# Editing an antibody Fv against nitrilotriacetate monooxygenase component B

The target was bacterial nitrilotriacetate monooxygenase component B.

Target sequence: MTLPMRAQPFDTRDYRRALGQFATGVCVVTTRDADGHPQGLTVNSFSSVSLDPPLVLWSLTTDSAILPAFQHAGHFAVNVLASDQMDVSNRFASPGERFQGLDWESGHADLPLLSGCLANFECKTVATHPGGDHLIFIGEVMRYDARPGEPLIYSGGRYAVAEPHPGFD

Starting Fv, numbered sequentially along each chain: VH: EVKLEESGGGLVQPGGSMKLSCVASGFTVSEYSMNWVRQSPEKGLDWVAEIYKMGDESVTHYAESVKGRFTISRDDSKNSVYLQMNNLRPEDTGIYYCTPSNSSLGYWGQGTLVTVSA VL: DVVMTQTPLSLPVSLGDQASISCRSSQSVNEGPFASDIHWFLQKPGQSPKLLIYKETNRASGVPERFSGSGSGTDFTLKISRVEAEDLGVYFCSQELVNYTTFGGGTKLEIK

Here is the predicted structure of the unmutated complex.
Amino acid sequence: MTLPMRAQPFDTRDYRRALGQFATGVCVVTTRDADGHPQGLTVNSFSSVSLDPPLVLWSLTTDSAILPAFQHAGHFAVNVLASDQMDVSNRFASPGERFQGLDWESGHADLPLLSGCLANFECKTVATHPGGDHLIFIGEVMRYDARPGEPLIYSGGRYAVAEPHPGFD
Amino acid sequence: EVKLEESGGGLVQPGGSMKLSCVASGFTVSEYSMNWVRQSPEKGLDWVAEIYKMGDESVTHYAESVKGRFTISRDDSKNSVYLQMNNLRPEDTGIYYCTPSNSSLGYWGQGTLVTVSA
Amino acid sequence: DVVMTQTPLSLPVSLGDQASISCRSSQSVNEGPFASDIHWFLQKPGQSPKLLIYKETNRASGVPERFSGSGSGTDFTLKISRVEAEDLGVYFCSQELVNYTTFGGGTKLEIK
């Protein structure tokens, strides 16, 4: 009889360092709460899922104060940050007045769309799934807009910018 | 039994150099993120530097206030961590502790006093 | 860098009282890319700091049940249900991020 191999609890800091070896973009995900106030937070969990239907995902910790806003709204926008928007990234990762004094406009479904971003994806939530200490949101992209520019990167616990690979001709 | 012994502190003039040592027993330093933290009456506890292993390589990080002046290192054969301090300033004065990253271990050494004064 | 704001700076109590110490982070520890861990330490006079609570709520080995940690987001609390003389000293919180650690300014727990 062979006992099943159990994963030992990881040292969470070491595990986060290993995860950080995978570079990501940085996004702000936005919605409106039940009272109509704009809500948003910085994430790096955004990923494409499918082209047909056009699906994306992101995840949010289950103890977030704004989780009910995203669940109630049934819609969200993904605002892909440009390299010069590190201040926007920090703003939506910190407490305080996230939208006051910021350039943004309402889109379809009254979704907040941040200005200056490389892309905005306006999504309808089509599913949510438990993901351990997070809730995974699957959205169908109903509308998008994009523009040229350099992305804000998050790698190894730090912000970064992109450069073309030197072997790229 | 986990023990951490810091040594190498003392009085030094501004602009001087000093090397601190931390000898550990009861655990293997290369399996943990090892830190130097300093304490002064004015600043309280102030993280200084860390060293940890990623694969076969050591990775280091420094507080902005010491970057370029301090170097953390590890000698696995001696189960020891070091802090080389150059271009010392009066604000570097304090008790320097060696400690592994916080998890169930939770041990700090007794500290070694560094005084930077004319 | 992330700033930990610890309150109160001094907390006078009578023995047997409940005590509550607060730490507030300038960034959320459970949202966005800046995930981190919160720890609590006690430093008794003439001693080095000793771990009490790690990862927000876990008591370190040998720490009595009268100590408890709680909180999420930006607000974290250490509670002592009934203060004993051995609990007197300075309490620190810390936030351990991927590439650095920051400390609160400390709270001195002392007898009225």
């Amino acid at each position: 009889m062979t006992l099943p191999m159990r994963a030992q609890p990881f040292d969470t800091r070491d595990y986060r360092r290993a995860l950080g070896q995978f570079a990501t973009g940085v996004c702000v995900v936005t919605t409106r709460d039940a009272d109509g106030h704009p809500q948003g937070l910085t994430v790096n969990s955004f990923s494409s899922v499918s082209l047909d239907p056009p699906l994306v995902l992101w995840s949010l910790t289950t103890d977030s104060a704004i989780l009910p806003a995203f669940q109630h709204a049934g819609h969200f926008a993904v605002n892909v940050l440009a390299s010069d928007q590190m201040d926007v990234s920090n703003r939506f990762a910190s407490p305080g007045e996230r939208f006051q004094g910021l350039d943004w406009e309402s889109g379809h479904a009254d979704l907040p769309l941040l200005s200056g971003c490389l892309a905005n994806f306006e999504c309808k939530t089509v599913a949510t799934h438990p993901g351990g200490d997070h809730l995974i949101f699957i959205g169908e992209v109903m509308r998008y807009d994009a523009r040229p520019g350099e992305p804000l990167i998050y790698s190894g616990g730090r912000y970064a910018v992109a450069e073309p690979h030197p072997g790229f001709d | 039994e986990v023990k951490l012994e810091e040594s190498g502190g003392g009085l030094v003039q501004p602009g001087g150099s000093m090397k601190l040592s931390c000898v550990a027993s009861g655990f293997t330093v290369s399996e943990y993120s090892m830190n130097w933290v300093r304490q002064s009456p004015e600043k309280g506890l102030d993280w200084v530097a860390e060293i940890y292993k990623m694969g076969d390589e050591s990775v280091t990080h420094y507080a902005e206030s010491v970057k370029g002046r301090f170097t953390i290192s590890r000698d696995d054969s001696k189960n020891s961590v070091y802090l080389q301090m150059n271009n010392l300033r009066p604000e570097d004065t304090g008790i320097y502790y060696c400690t592994p990253s916080n998890s169930s271990l939770g041990y700090w050494g007794q500290g070694t006093l560094v005084t930077v004064s004319a | 860098d992330v700033v930990m704001t610890q309150t109160p700076l001094s907390l006078p109590v009578s023995l047997g009282d409940q005590a509550s110490i607060s730490c507030r982070s300038s960034q959320s520890v459970n949202e966005g890319p800046f995930a981190s861990d919160i720890h609590w330490f006690l430093q008794k006079p003439g001693q080095s700091p000793k771990l009490l609570i790690y990862k927000e709520t876990n008591r370190a080995s040998g720490v009595p049940e009268r100590f408890s940690g709680s909180g999420s987001g930006t607000d974290f609390t250490l509670k002592i249900s009934r203060v004993e003389a051995e609990d007197l000293g300075v309490y620190f919180c810390s936030q351990e991020l991927v590439n650095y650690t920051t400390f609160g300014g400390g709270t001195k727990l002392e007898i009225k």

All structures and binding effects described here were predicted by computation, and none was measured at the bench.

## VL G32A and VL A35Q

Consider VL G32A and A35Q, both in CDR-L1. Relative to the starting design, they greatly raised the predicted affinity. Gly32 had only grazed target Thr42, whereas Ala32 also brushed Val43 and Asn44. Ala35 had scarcely reached target Arg16, but Gln35 hydrogen-bonded to it through its backbone.

Elsewhere in the loop, VL Gln27 gained packing on target Ala93, and VL Glu31 gave up a hydrogen bond to target Ser64 while settling against Val43 and Leu60. The loop as a whole probably seated better, though neither edit could be credited alone. This variant became the template, the best design so far and the basis for further edits.

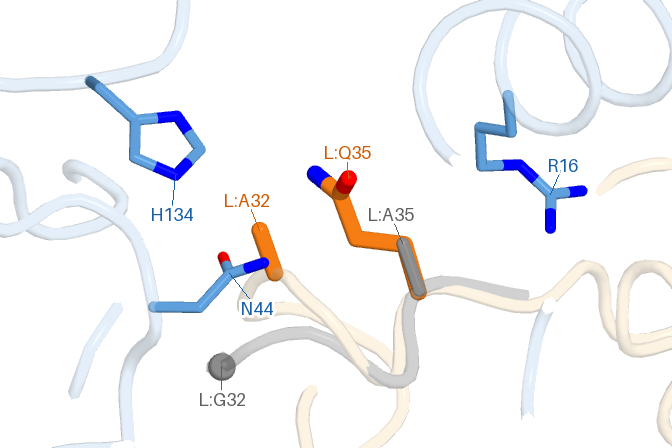
VL G32A and A35Q near target Arg16, Asn44 and His134, with the old binder laid onto the new pose, old side chains in gray, new ones in orange and target residues in blue. Only one of the repeated predictions is pictured each time, with dashes for its possible hydrogen bonds; only those that persist from model to model count as bonds in the text.

## VH Y52S and VL E31D

The VH Y52S and VL E31D changes seemed to hurt predicted binding. In CDR-H2, Tyr52 had packed on target Arg17, and serine offered a hydrogen bond instead. VL Glu31 had packed on target Leu41, Val43 and Leu60 and hydrogen-bonded to His134 and the Thr61 backbone. Asp31 kept only the Leu41 contact.

Aspartate has the same charge but is one methylene shorter, so the site probably needed glutamate's reach. The serine may also have contributed, and VH Ser33 lost its own hydrogen bond to target Arg17. The template was kept.

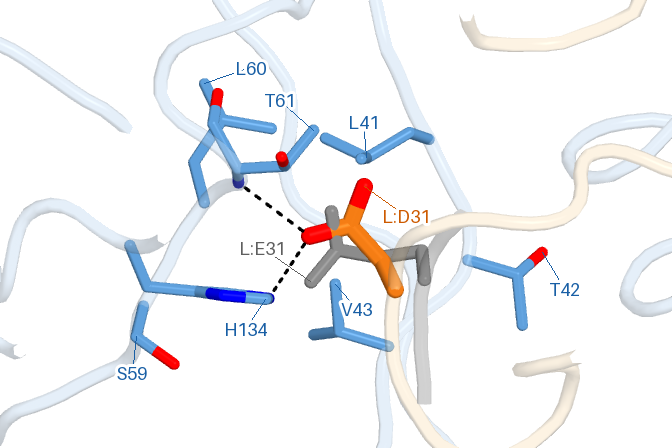
VL E31D beside target Leu41, Thr42, Val43, Ser59, Leu60, Thr61 and His134.

## VH Y52W and VH S101D

For binding to the target, VH Y52W with S101D was predicted to be roughly neutral. Trp52 packed on target Arg17 as tyrosine had, consistent with either ring suiting the arginine. In CDR-H3, Ser101 had hydrogen-bonded to target Arg13, while Asp101 lost that bond and sat near the like charge of target Asp11.

VL Val98 gained a backbone hydrogen bond to target Arg13. Gains and losses may have cancelled, or both edits may have mattered little. Neither was carried forward.

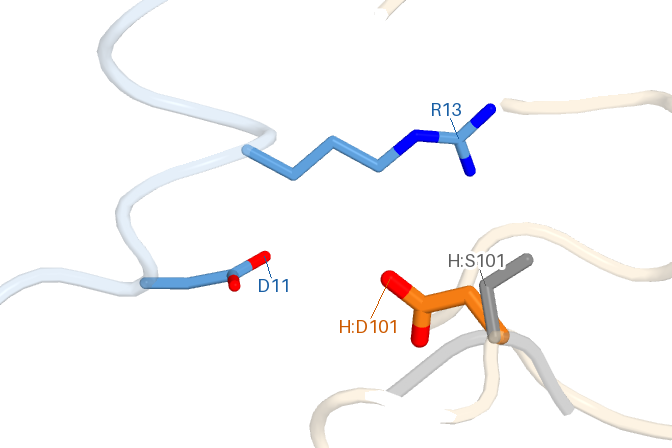
VH S101D near target Asp11 and Arg13.

## VL P33S and VL F34V

For this binder, VL P33S with F34V severely hindered predicted binding. In the template, Pro33 packed on target Val43, Asn44 and Tyr154, and Phe34 on Thr42, Ala93, Tyr154 and Tyr159. The variant gave no reliable pose from which to read new contacts.

Serine would loosen a backbone that proline restrains, and valine could not cover the surface of a phenyl ring. Together they probably removed a hydrophobic anchor at the tip of CDR-L1, and both were discarded.

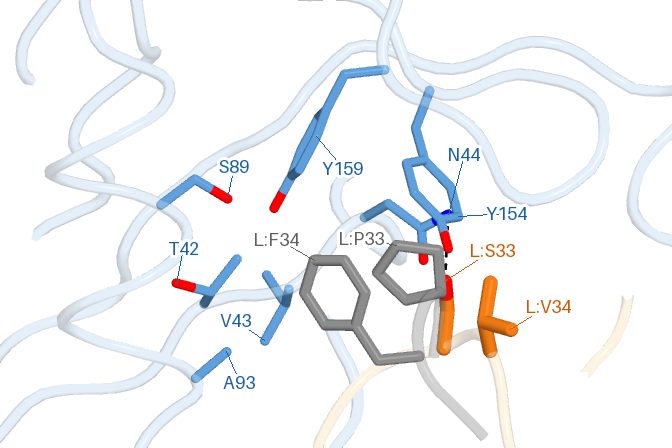
VL P33S and F34V with target Thr42, Val43, Asn44, Ser89, Ala93, Tyr154 and Tyr159.

## VH Y52K and VL S36D

With VH Y52K and VL S36D adopted, the target was expected to be held far more weakly. Tyr52 had rested on target Arg17, and Ser36 had made glancing contact with Arg16. The variant could not be placed with confidence.

A lysine beside target Arg17 would replace ring packing with charge repulsion, a plausible cause. Yet Asp36 might have disturbed CDR-L1, however attractive an acid near an arginine looked. The template stood.

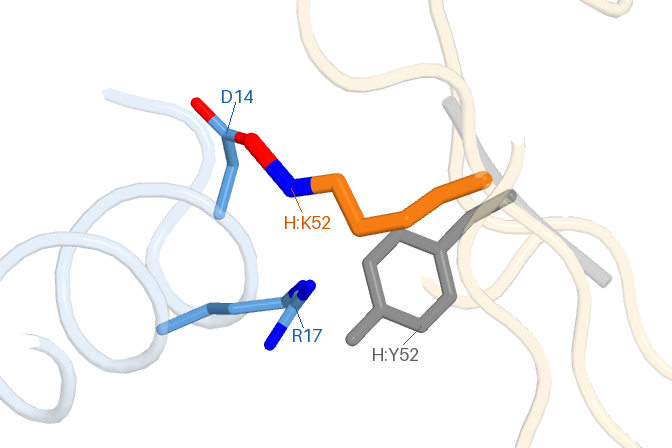
VH Y52K near target Asp14 and Arg17.

## VL P33I and VL E96K

Against the template, the VL P33I and E96K variant lost heavily on predicted affinity, and its pose was uncertain. Glu96, in CDR-L3, had both packed on target Arg13 and formed a salt bridge with it, so lysine presumably turned attraction into repulsion. Isoleucine kept position 33 hydrophobic, but lacked the compact ring that had fitted against target Val43, Asn44 and Tyr154. Either edit could have been responsible, and neither was kept.

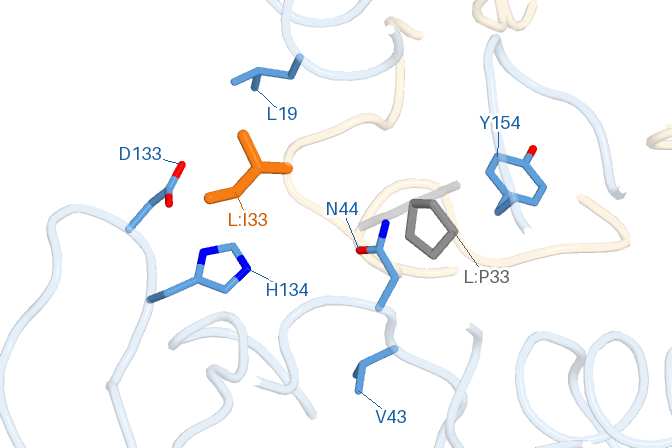
VL P33I, with the variant laid onto the template's pose, among target Leu19, Val43, Asn44, Asp133, His134 and Tyr154.

## VL P33A and VL F34K

Consider next VL P33A with F34K, which sharply lowered the computed affinity relative to the template. Again no dependable pose emerged. Alanine offered less surface than proline to target Val43 and Tyr154, and lysine brought a flexible, charged chain to the site where Phe34 had met target Ala93, Tyr154 and Tyr159. This supported the idea that the pair served as an anchor, without separating their roles. The template was unchanged.

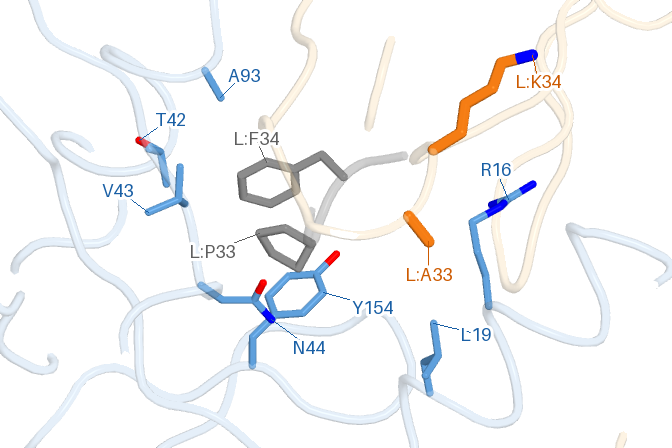
VL P33A and F34K, with the variant laid onto the template's pose, near target Arg16, Leu19, Thr42, Val43, Asn44, Ala93 and Tyr154.

## VL S28A and VL L97G

The VL S28A and L97G changes appeared to help predicted binding. Both positions engaged the target through their main chains, and continued to do so: residue 28 hydrogen-bonded to the backbone of target Ala93, and residue 97 to target Arg13.

The differences lay elsewhere. VL Gln35 gained packing on target Arg16 and VL framework Ser72 hydrogen-bonded to target Asp63, while VL Glu31 lost its packing on target Leu41 and Leu60. A small resettling of the loops may have helped, but the contacts gave no clear explanation. This variant became the template.

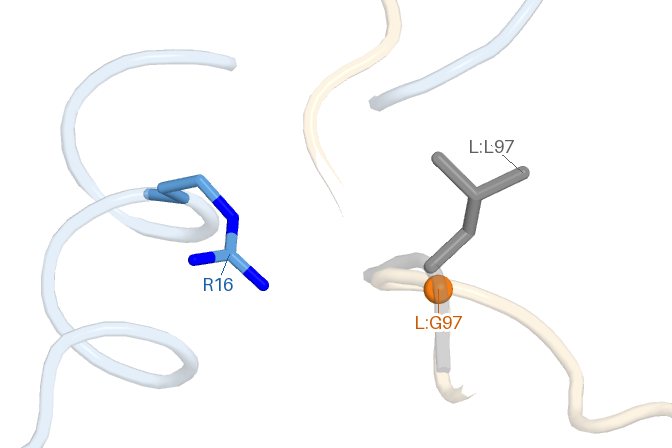
VL L97G with target Arg16.

## VH S33Q and VL G97E

For predicted binding, VH S33Q with VL G97E was strongly detrimental. VH Ser33, in CDR-H1, had hydrogen-bonded to target Arg17, and the longer glutamine reached Arg13 as well. VL Glu97 retained the backbone bond to target Arg13 but formed no salt bridge.

These contacts did not account for the loss. An unpaired charge next to VL Glu96, or crowding around the arginines, may have been costly. Both edits were dropped.

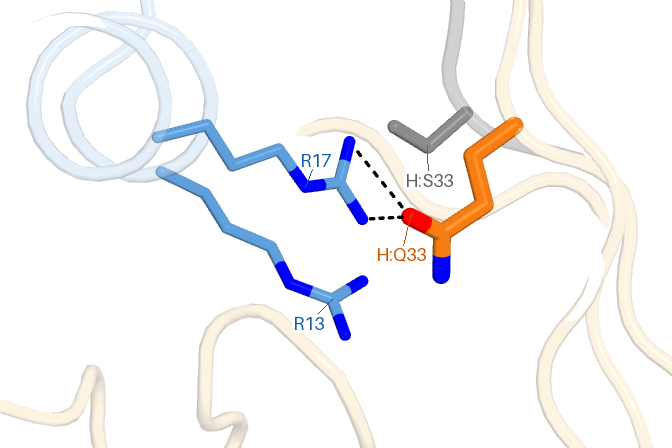
VH S33Q with target Arg13 and Arg17.

## VH E50P and VL Q27L

For this Fv, VH E50P with VL Q27L hindered binding in the prediction. Glu50, in CDR-H2, had formed salt bridges with target Arg13 and Arg17, whereas proline only skimmed Arg17. Leu27 kept the packing that Gln27 had made on target Ala93 and extended it to Asn90.

CDR-L3 also picked up packing on target Gly157 and Arg158, although VL Asn99 lost its hydrogen bond to the Gly157 backbone. The missing salt bridges probably outweighed the added packing, and the template was retained.

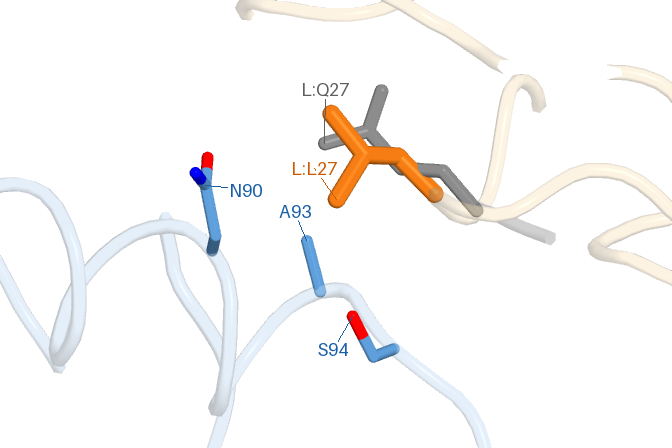
VL Q27L beside target Asn90, Ala93 and Ser94.

## VL S36A and VL N99D

Were VL S36A and N99D adopted, the target was predicted to be held much more weakly. Ala36 touched target Arg16 as lightly as serine had. In CDR-L3, Asn99 had hydrogen-bonded to the backbone of target Gly156 and Gly157, and Asp99 exchanged those bonds for a salt bridge with Arg158. VL Val98 also lost its packing on target Arg16.

An amide can donate hydrogen bonds to backbone carbonyls and a carboxylate cannot, so the salt bridge may have been a poor trade. A role for the Ser36 hydroxyl within its own loop could not be excluded. Neither edit was kept.

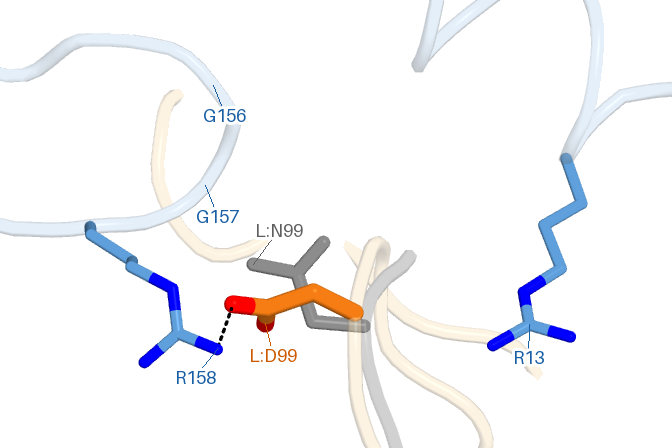
VL N99D near target Arg13, Gly156, Gly157 and Arg158.

## VL P33G and VL Q35E

Against the template, the VL P33G and Q35E variant fell far behind on modelled affinity. Glu35 packed on target Arg16 as glutamine had, without forming a salt bridge. Gly33 lost proline's packing on target Val43 and Tyr154 and only brushed Asn44.

The pose shifted. VL Asn30 lost its bond to target Asp63, and VL Glu31 left target Val43 and the Thr61 backbone. New polar contacts, including a salt bridge from VL Asp1 to target Arg158, apparently did not compensate. This suggested that proline helped position the whole loop, and the template stayed.

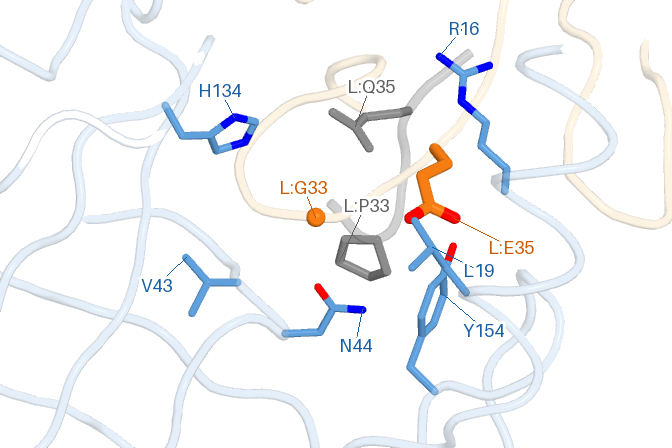
VL P33G and Q35E with target Arg16, Leu19, Val43, Asn44, His134 and Tyr154.

## VH S101N and VL E31Y

Consider VH S101N with VL E31Y, for which the predicted affinity dropped far below the template's. No trustworthy pose was obtained. Ser101 had hydrogen-bonded to target Arg13, while Glu31 had packed on target Val43 and bonded to His134 and the Thr61 backbone.

Because the similarly sized aspartate had been tolerated at VH 101, albeit alongside another edit, tyrosine was the likelier cause. Its bulky ring probably could not reproduce glutamate's fit. Both edits were set aside.

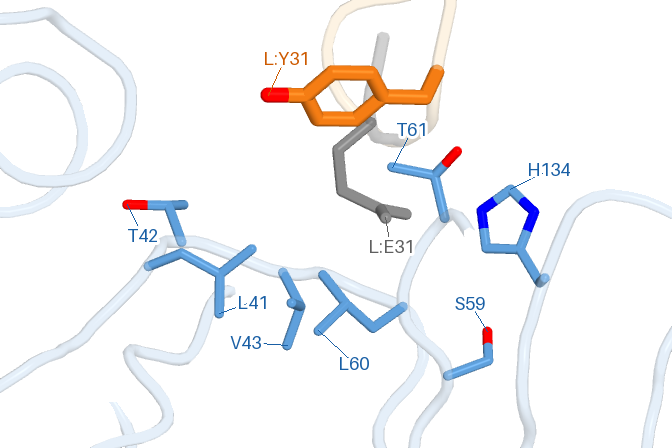
VL E31Y beside target Leu41, Thr42, Val43, Ser59, Leu60, Thr61 and His134.

## VH D56T and VL G97F

The VH D56T and VL G97F changes seemed to improve predicted binding. Residue 56, in CDR-H2, made no persistent target contact as either aspartate or threonine. Phe97 preserved the backbone bond to target Arg13 and added packing on Gly157, whose lack of a side chain can let a ring approach closely.

That packing was the more visible explanation, though an indirect effect of Thr56 remained possible. Since glycine had also featured in an improved variant, bulk alone was evidently not the rule at VL 97. Both edits were carried forward.

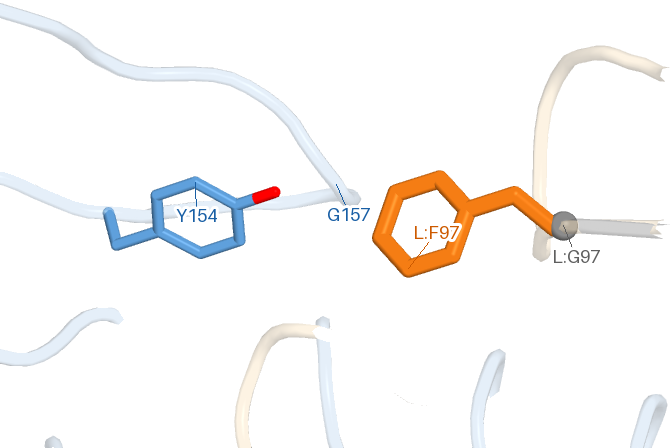
VL G97F beside target Tyr154 and Gly157.

## The design with VH D56T and VL S28A, G32A, A35Q and L97F

This last template was the best design overall. It had a confidently modelled interface and was predicted to bind far better than the starting Fv.

Final sequence: VH: EVKLEESGGGLVQPGGSMKLSCVASGFTVSEYSMNWVRQSPEKGLDWVAEIYKMGTESVTHYAESVKGRFTISRDDSKNSVYLQMNNLRPEDTGIYYCTPSNSSLGYWGQGTLVTVSA VL: DVVMTQTPLSLPVSLGDQASISCRSSQAVNEAPFQSDIHWFLQKPGQSPKLLIYKETNRASGVPERFSGSGSGTDFTLKISRVEAEDLGVYFCSQEFVNYTTFGGGTKLEIK

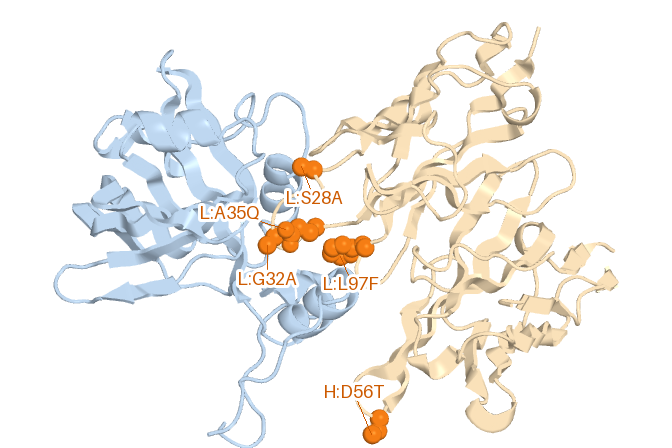
The whole final complex, with the target in pale blue, the binder in pale orange and the side chains that differ from the start as orange spheres.

## What the target wanted from a binder

Every variant paired its edits, so preferences at single positions remained inferences. The predictions favored a CDR-L1 with rigid Pro33 and aromatic Phe34 against target residues 42 to 44, Ala93, Tyr154 and Tyr159. They also favored a long, slender acid at VL 31, reaching target Thr61 and His134. Alanine at VL 28 and 32 and glutamine at VL 35 accompanied predicted gains.

The target's helix bearing Arg13, Arg16 and Arg17 was best met by the acids VH Glu50, VL Glu96 and VL Asp37, with an aromatic ring at VH 52. The target's Gly156–Gly157 loop suited a neutral hydrogen-bond donor at VL 99 and accommodated phenylalanine at VL 97.

The predictions argued against replacing VL Pro33 or Phe34, shortening or enlarging VL Glu31, removing the established salt bridges, and placing lysine opposite the arginines. Nor did they reward extra acids simply because the surface was basic: variants with a new carboxylate at VL 35, 36, 97 or 99 all had much weaker predicted binding.